Q: The target is a DUF4926 domain-containing protein from Spirochaetia.

Target sequence: MALQPGDEKTLNRPTFLHEGVFVIQGTLVRVVEVADGGDEVVVEYTDKEGFPHYIKGIRPEELK

Starting antibody Fv, with heavy (HC) and light (LC) chains each numbered sequentially: VH: EVQLVESGGGLVQPGGSLRLSCSASGFTFSKFLMHWVRQVPGKGLVWISFTDSSGDYTAYADSVRGRFIISRDNAKNTLYLEMNNLRGEDTAVYYCARFGRGGVDWGQGTLVTVSS VL: DIQLTQSPDSLAVSLGERATINCKSSQSLYRTMGGVNALNWYQQRPGQPPRLLIHWASRRASGVPDRFSGSGFGTDFTLTITSLQAEDVAIYYCQQFFSVSWTFGQGTKLEIK

Structure prediction before any mutation:
Amino acid sequence: MALQPGDEKTLNRPTFLHEGVFVIQGTLVRVVEVADGGDEVVVEYTDKEGFPHYIKGIRPEELK
Amino acid sequence: EVQLVESGGGLVQPGGSLRLSCSASGFTFSKFLMHWVRQVPGKGLVWISFTDSSGDYTAYADSVRGRFIISRDNAKNTLYLEMNNLRGEDTAVYYCARFGRGGVDWGQGTLVTVSS
Amino acid sequence: DIQLTQSPDSLAVSLGERATINCKSSQSLYRTMGGVNALNWYQQRPGQPPRLLIHWASRRASGVPDRFSGSGFGTDFTLTITSLQAEDVAIYYCQQFFSVSWTFGQGTKLEIK
């Protein structure tokens, strides 16, 4: 199934630093935008306090 | 003390362009999400646009997509809204809003009037 | 888009009494991570910007009197104002920030009876 905004997925990318916050491998993310052509998406990572962070350039194969 | 000051509003003809600025002080601007929200006098609040802390991710309401451009300059602590092809329905008070963990802080607004 | 419907559209309440304003969302605003609901309440007086009263559905913003409280979960939220005072006359809005595309309720006008 093609990714759609609102989809909740597990991020299958090694733990990395984004804007001063570590994003742990396997964390739950929500798709908020799908690029034209479907080759990249923007995901929302919600931290422990409930605040959203947005990560561009996620490839569909990094989500499961 | 958090301060957000909008400027650049005024009277403009339909089809014209206008650039709004929001000058921020009293906080680390580059750590906050920023929004533009407008309010037609006597009406409710309507979200217009959003940019993330870096300016890399932006989003727009359908009514302004393709006509308005949000941007930020973190070195100058300033948020911008470039408005093109303005229409009568764009007449409103435009608010700059800071979104952070402590909630939302608003500027005082700047009035844009689109009239022939 | 996430639609928010407030009820009532207006109400008149006697000084010192309780006012209750409801907000219903077309979809859940609950975020599993963090265990929070992405809903704010605002007060707006004529000629002024919105003032944040409640964030995350139930947390009072700094400087807001404790006669203001918020409650609710998922799709149903309530703003309660006890011991109503004259300065509480305003329009009250709920707002969702579950999506980057914020939406606001249509507003509830509160008047003194």

All structures and changes in binding here are computed, not measured.

HC Tyr57, in CDR-H2, lies against target Val32, Glu33, Val42, Tyr54 and Lys56. Is Y57F predicted to help binding, hinder it, or neither?

A: Neither, really, so the starting design stays. Phenylalanine keeps those contacts except Lys56, suggesting that the ring matters more than the hydroxyl in this setting.

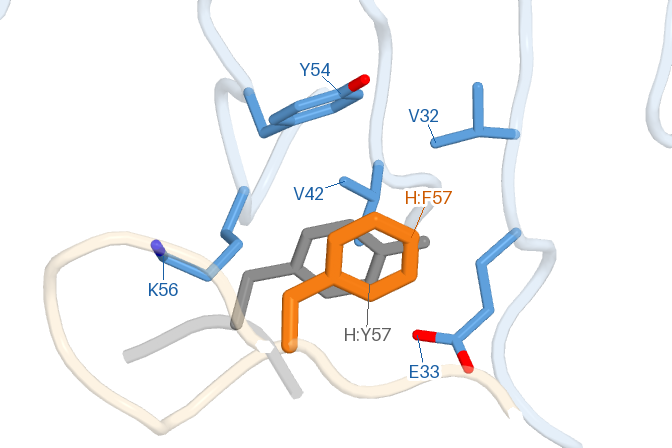
HC Y57F beside target Val32, Glu33, Val42, Tyr54 and Lys56, with the old side chain gray, the new orange and the target blue. Each close-up shows one of several predicted models, with close polar atoms joined by dashes; the discussion ignores those that don't recur across predictions.

Q: HC Ser54 grazes target Glu19, HC Asp56 makes a backbone hydrogen bond with target Lys56, and HC Phe99 meets target Phe51 and Pro52. Do HC S54F, D56T, Y57K and F99I together improve the modelled fit?

A: No, predicted binding worsens greatly, and no reliable pose emerges. Putting lysine near target Lys56 in place of a ring may hurt, but the changes cannot be separated.

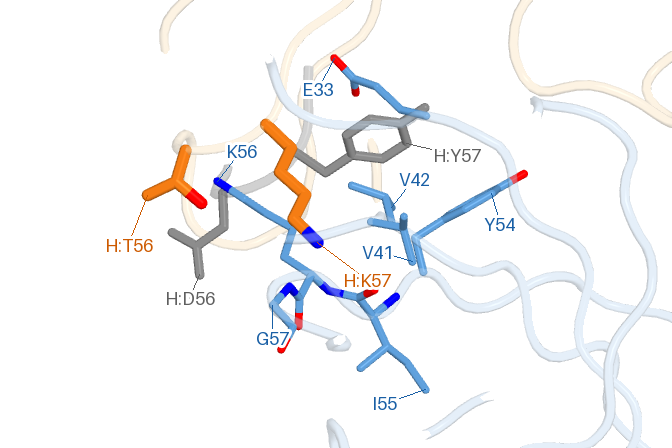
HC Y57K and D56T, overlaid on the earlier pose near target Glu33, Val42, Tyr54 and Lys56.

Q: HC Asp52 sits near the like-charged target Glu19. Is D52L a predicted gain or loss?

A: Seemingly a loss. Leucine removes the repulsion and reaches target Tyr54, but HC Tyr57 loses touch with that residue. The greasy newcomer may crowd a useful neighbour.

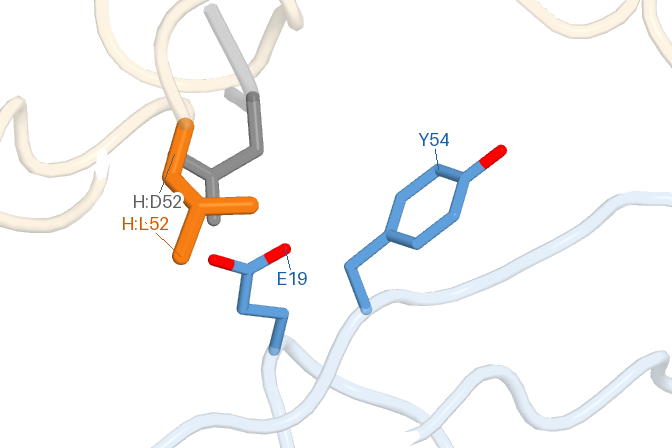
HC D52L with target Glu19 and Tyr54.

Q: HC Leu33 contacts target Phe51, which HC Gly100 skims. LC Arg31 forms a salt bridge with target Glu44 and a hydrogen bond with Thr46, while LC Phe98 rests against target Arg30. Should a candidate with HC L33S and G100Y plus LC R31F and F98L bind better or worse?

A: Worse; predicted binding drops and the pose moves. HC Tyr100 bonds to the backbone of target Glu49, LC Phe31 meets target Glu8 and Arg30, and LC Leu98 reaches target Pro5 and Gly6. These may not repay the lost salt bridges to target Glu44 and Asp47.

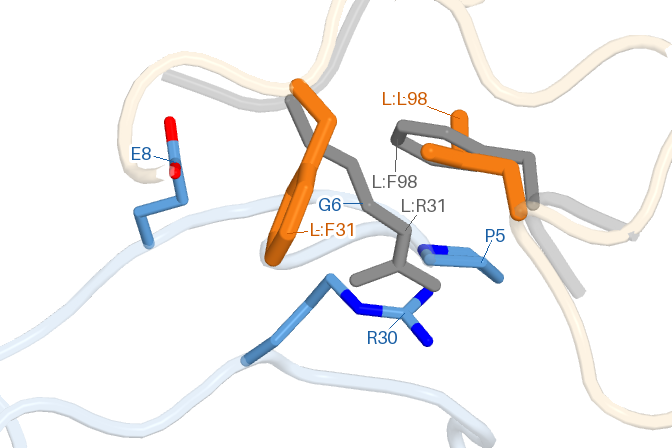
LC R31F and F98L near target Pro5, Gly6, Glu8 and Arg30, with the old binder overlaid on the new pose.

Q: If we make HC S54G, removing the serine that brushes target Glu19, do we lose affinity?

A: No, predicted affinity is kept, and the starting design stays. Glycine makes no lasting contact, so the serine probably contributes little here.

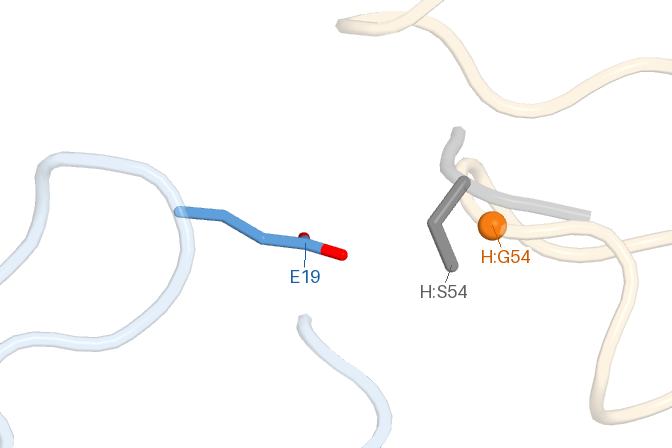
HC S54G beside target Glu19.

Q: HC Phe50 and Tyr57 both lean on target Tyr54, while HC Leu33 meets target Phe51 and HC Asp56 bonds to target Lys56. What do HC L33F, F50V, D56Y and Y57Q do to binding?

A: They weaken predicted binding sharply, leaving no trustworthy pose. Stripping both rings from around target Tyr54 is a plausible cause, though it is not isolated.

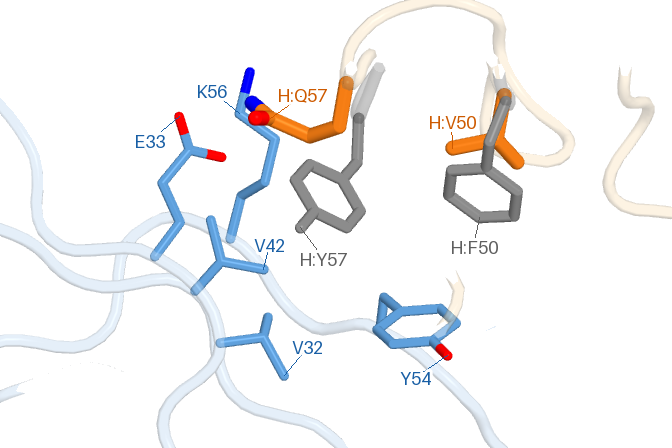
HC Y57Q and F50V, overlaid on the earlier pose near target Val32, Glu33, Val42, Tyr54 and Lys56.

Q: HC Phe99, in CDR-H3, presses against target Phe51 and Pro52. What is your verdict on F99L?

A: A help, by prediction, and it becomes the best design so far. Leucine has no stable target contact, but the binder resettles: HC Lys31 forms a salt bridge with target Glu49 and joins HC Phe32 against target Phe51. Some earlier contacts go, including the salt bridge from HC Arg101 to target Asp47. The bulky ring may have obstructed a better seating.

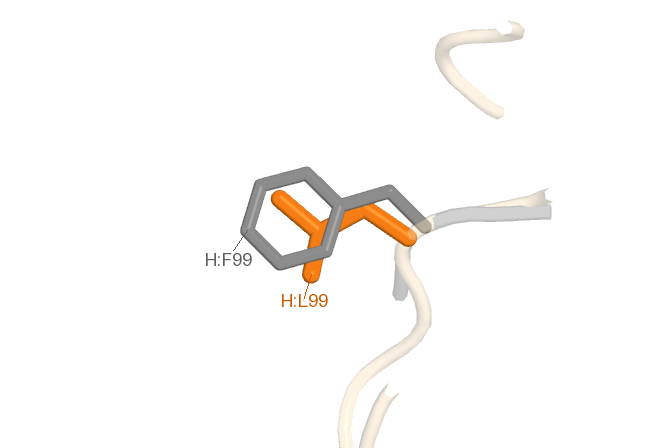
HC F99L, with the old binder overlaid on the new pose and no target residue close enough to draw.

Q: HC Phe32 now touches target Phe51, HC Phe50 touches target Tyr54, HC Ser53 has no steady partner, and HC Tyr57 hydrogen-bonds to target Glu33. Do HC F32A, F50N, S53D and Y57F improve complementarity?

A: No, predicted binding is far worse, with no dependable pose. Losing the rings at HC 32 and 50 could leave the target's aromatics uncovered, but no single change can be blamed.

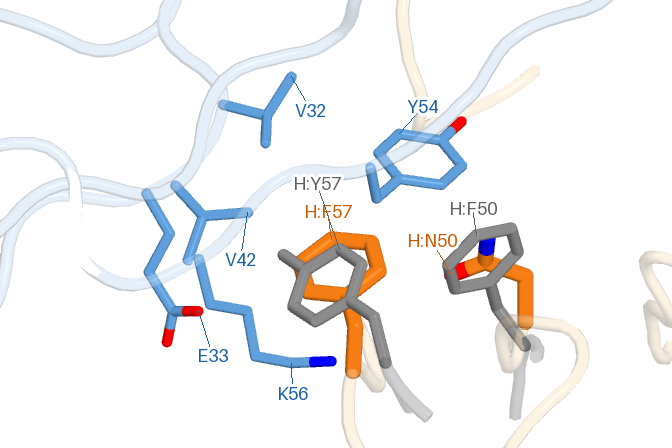
HC Y57F and F50N near target Val32, Glu33, Val42, Tyr54 and Lys56.

Q: With HC Tyr57 making that bond to target Glu33, is Y57F alone a gain or a loss on the F99L background?

A: Seemingly a loss in the prediction. The ring keeps its packing partners but cannot make the hydrogen bond. The starting pose lacks that bond, which may explain why the same change is harmless there.

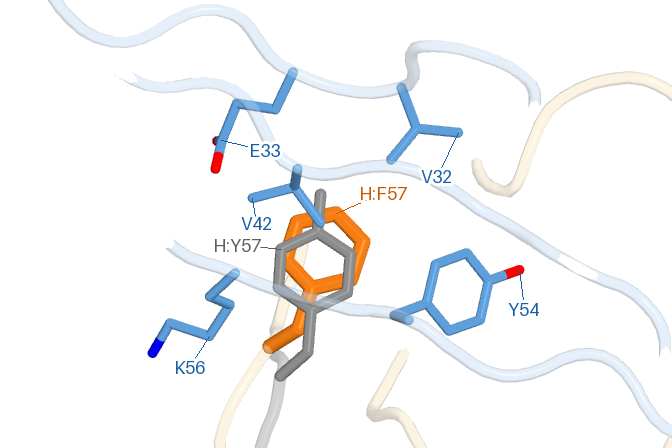
HC Y57F with target Val32, Glu33, Val42, Tyr54 and Lys56.

Q: HC Leu33, in CDR-H1, now touches target Pro52 and Tyr54. Is the L33P candidate expected to bind better or worse than the best design so far?

A: Better; predicted binding improves, and L33P is carried forward. Proline keeps only the Pro52 contact, so added packing is not the explanation. It may stiffen the loop that presents HC Lys31 and Phe32.

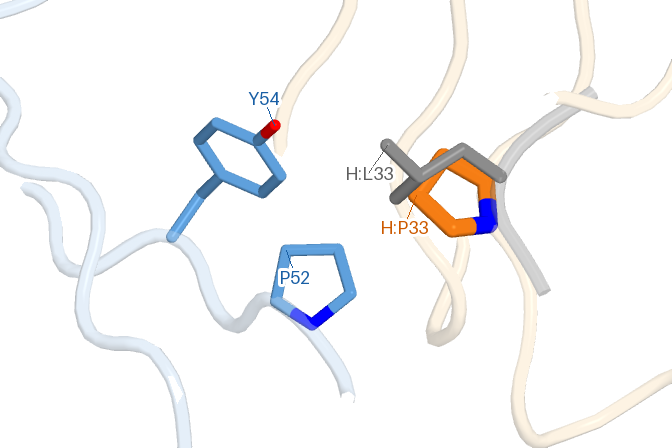
HC L33P with target Pro52 and Tyr54.

Q: HC Tyr57 spans target Val32, Val42, Tyr54 and Lys56 and still bonds to Glu33. If we make Y57N, do we lose affinity?

A: Yes, predicted affinity falls steeply, and the binder finds no convincing pose. Asparagine can form hydrogen bonds but is probably too small and polar to cover this largely hydrophobic patch.

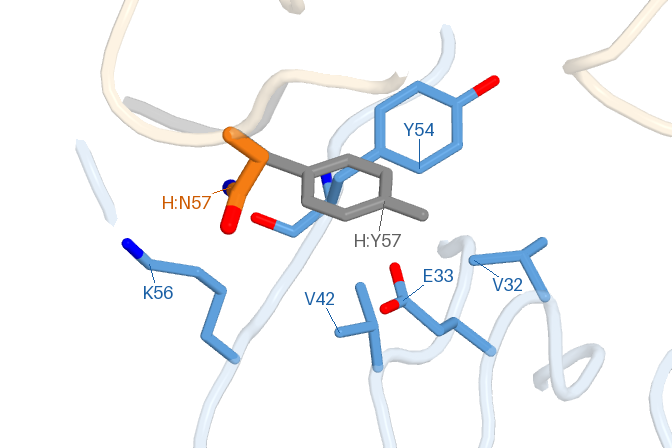
HC Y57N, overlaid on the earlier pose near target Val32, Glu33, Val42, Tyr54 and Lys56.

Q: HC Pro33 meets target Pro52, which HC Ser53 just brushes. LC Met33 lies across target Glu8, Leu28 and Arg30, and LC Phe98 touches target Gly6. What do HC P33W and S53F with LC M33Q and F98Y do?

A: They weaken predicted binding greatly, and the pose becomes uncertain. Large rings may crowd target Pro52, and glutamine may suit Leu28 less well than methionine, but neither idea is tested separately.

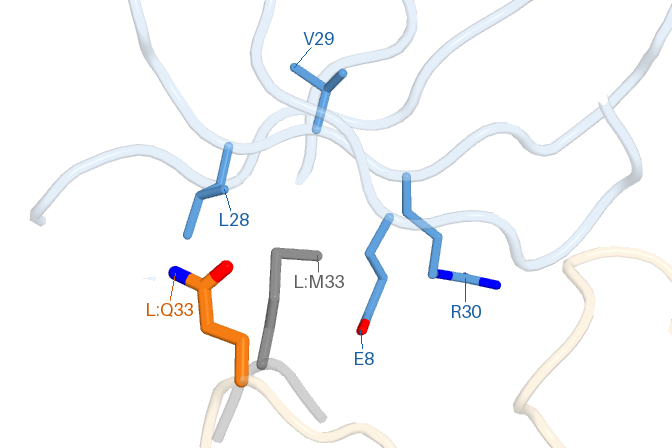
LC M33Q, overlaid on the earlier pose near target Glu8, Leu28, Val29 and Arg30.

Q: With HC Pro33 in place, HC Tyr57 has both the bond to target Glu33 and the contact with target Lys56. Does Y57F help or hinder here?

A: It is a large predicted hindrance. Phenylalanine gives up both while keeping the other packing. The hydroxyl seems important in this background, though the contacts do not fully explain the size of the drop.

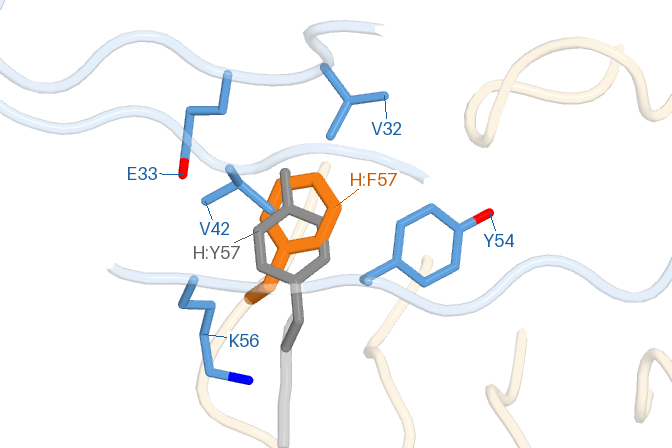
HC Y57F among target Val32, Glu33, Val42, Tyr54 and Lys56.

Q: HC Asp52 and Tyr57 touch target Tyr54, LC Arg31 pairs with target Glu44, and LC Thr32 hydrogen-bonds to target Glu8. Do HC D52W and Y57N with LC R31K and T32H improve the fit?

A: No, predicted binding worsens severely, without a credible pose. Y57N does this alone, so little can be learned about its companions.

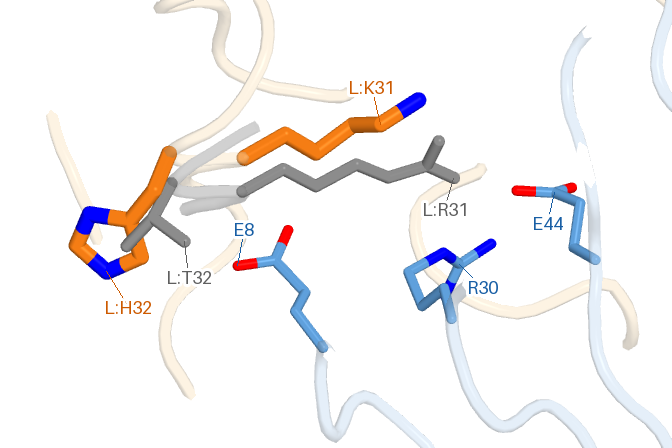
LC R31K and T32H, overlaid on the earlier pose near target Glu8, Arg30 and Glu44.

Q: Is HC Y57W, enlarging the ring over target Val32, Val42 and Tyr54, a gain or a loss?

A: Seemingly a loss, as modelled. Tryptophan keeps that packing and a hydrogen bond to target Glu33, but loses target Lys56. The pose shifts, and although contacts form elsewhere, HC Lys31 leaves target Phe51 and HC Pro33 leaves target Pro52. The extra bulk probably unseats CDR-H1.

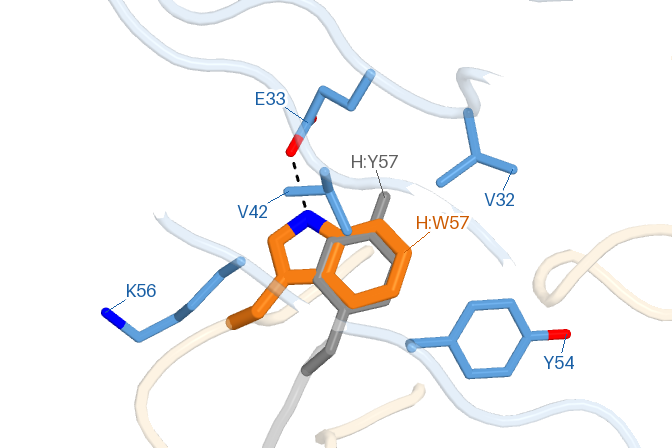
HC Y57W with target Val32, Glu33, Val42, Tyr54 and Lys56.

Q: HC Lys31 and Arg101 engage target Glu49, while LC Arg31 and Thr32 hold target Glu44 and Glu8. Should HC K31L and R101Y with LC R31Y and T32Y bind better or worse?

A: Far worse; predicted binding drops and no pose is well supported. Removing so much positive charge opposite target glutamates may be responsible, though individual effects are hidden.

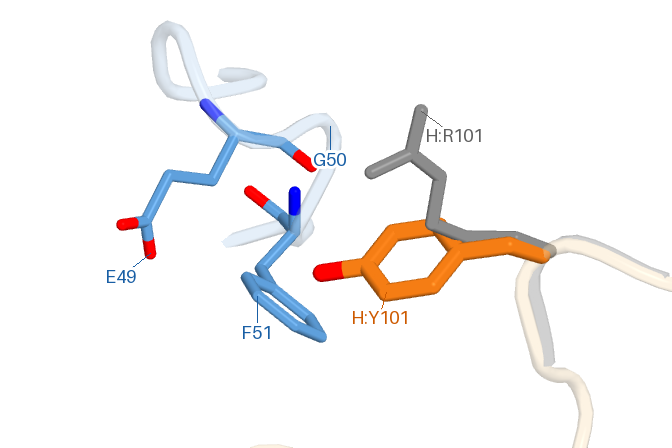
HC R101Y, overlaid on the earlier pose near target Glu49, Gly50 and Phe51.

Q: HC Arg101 hydrogen-bonds to the backbone of target Glu49. If we make R101Y alone, do we lose affinity?

A: No, we gain predicted affinity, giving a new best design so far. Tyrosine keeps the backbone bond, and LC Val100 picks up target Val32. The charge appears dispensable here, though the local contacts do not explain the gain.

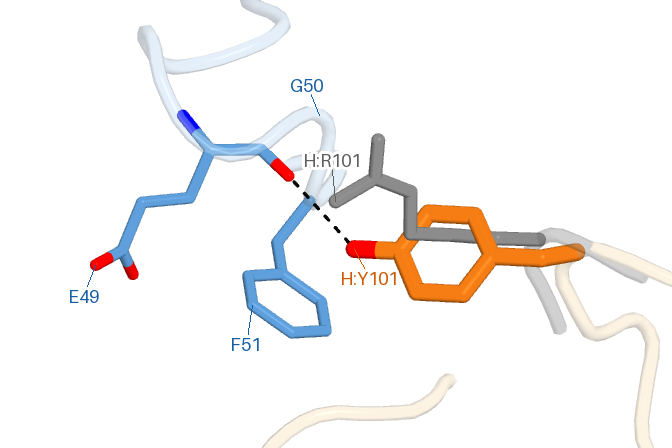
HC R101Y with target Glu49, Gly50 and Phe51.

Q: HC Asp52 touches target Tyr54 near the like-charged Glu19, HC Tyr57 bonds to target Glu33, HC Leu99 has no steady contact, and HC Tyr101 bonds to target Glu49. What do HC D52S, Y57F, L99G and Y101R do?

A: They strengthen predicted binding, and all are kept. Among the HC residues, Ser52 retains target Tyr54 without the repulsion, Phe57 covers the whole patch including target Lys56, Gly99 stays clear, and Arg101 bonds to target Glu49 while touching Phe51. HC Ser54 also settles against target Glu19, although HC Asp56 loses a salt bridge to target Lys56. Less charge conflict and bulk may offset the missing hydroxyl, but no single change earns the credit.

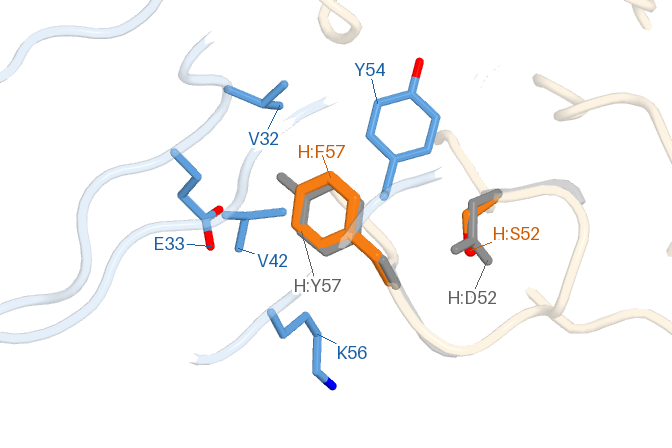
HC Y57F and D52S with target Val32, Glu33, Val42, Tyr54 and Lys56.

Q: Which design is best overall?

A: That one, carrying HC L33P, D52S, Y57F and F99G relative to the start. It is predicted to bind far better than the starting design, with a confidently modelled interface.

Final sequence: VH: EVQLVESGGGLVQPGGSLRLSCSASGFTFSKFPMHWVRQVPGKGLVWISFTSSSGDFTAYADSVRGRFIISRDNAKNTLYLEMNNLRGEDTAVYYCARGGRGGVDWGQGTLVTVSS VL: DIQLTQSPDSLAVSLGERATINCKSSQSLYRTMGGVNALNWYQQRPGQPPRLLIHWASRRASGVPDRFSGSGFGTDFTLTITSLQAEDVAIYYCQQFFSVSWTFGQGTKLEIK

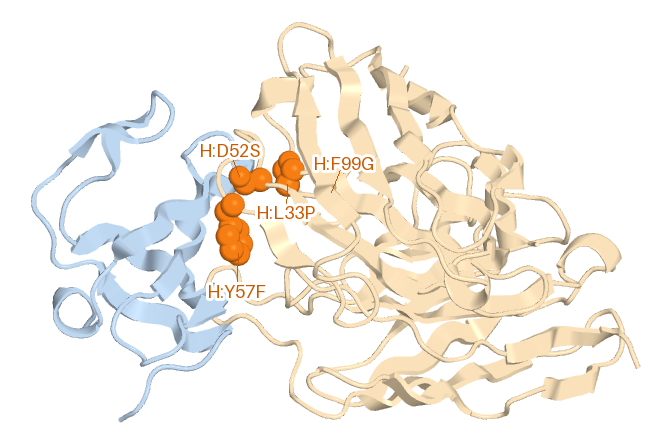
The final complex, with the target pale blue, the binder pale orange and side chains that differ from the start as orange spheres.

Q: What does this target want from a binder?

A: The predictions favor an aromatic ring at HC 57 over the strand residues Val32, Val42 and Tyr54 of the target. Tyrosine or phenylalanine can serve, depending on the surrounding sequence, while asparagine and tryptophan fare worse. HC Phe50 and LC Val100 complete the cover of target Tyr54.

Around target Glu49, Phe51 and Pro52, they favor proline at HC 33, something smaller than phenylalanine at HC 99, and a hydrogen-bond donor such as arginine or tyrosine at HC 101. HC Lys31 supplies a positive charge and HC Phe32 a ring.

LC Thr32 and Met33 hold target Glu8, and LC Arg31, Met33 and Phe98 meet target Arg30. These positions, like HC 31, 32 and 50, change only in groups, so their individual needs are less certain.

At HC 52, small, neutral serine accompanies the best prediction, whereas leucine is one to avoid. So are combinations that strip the rings facing target Tyr54 or the lysine and arginines facing the target's glutamates.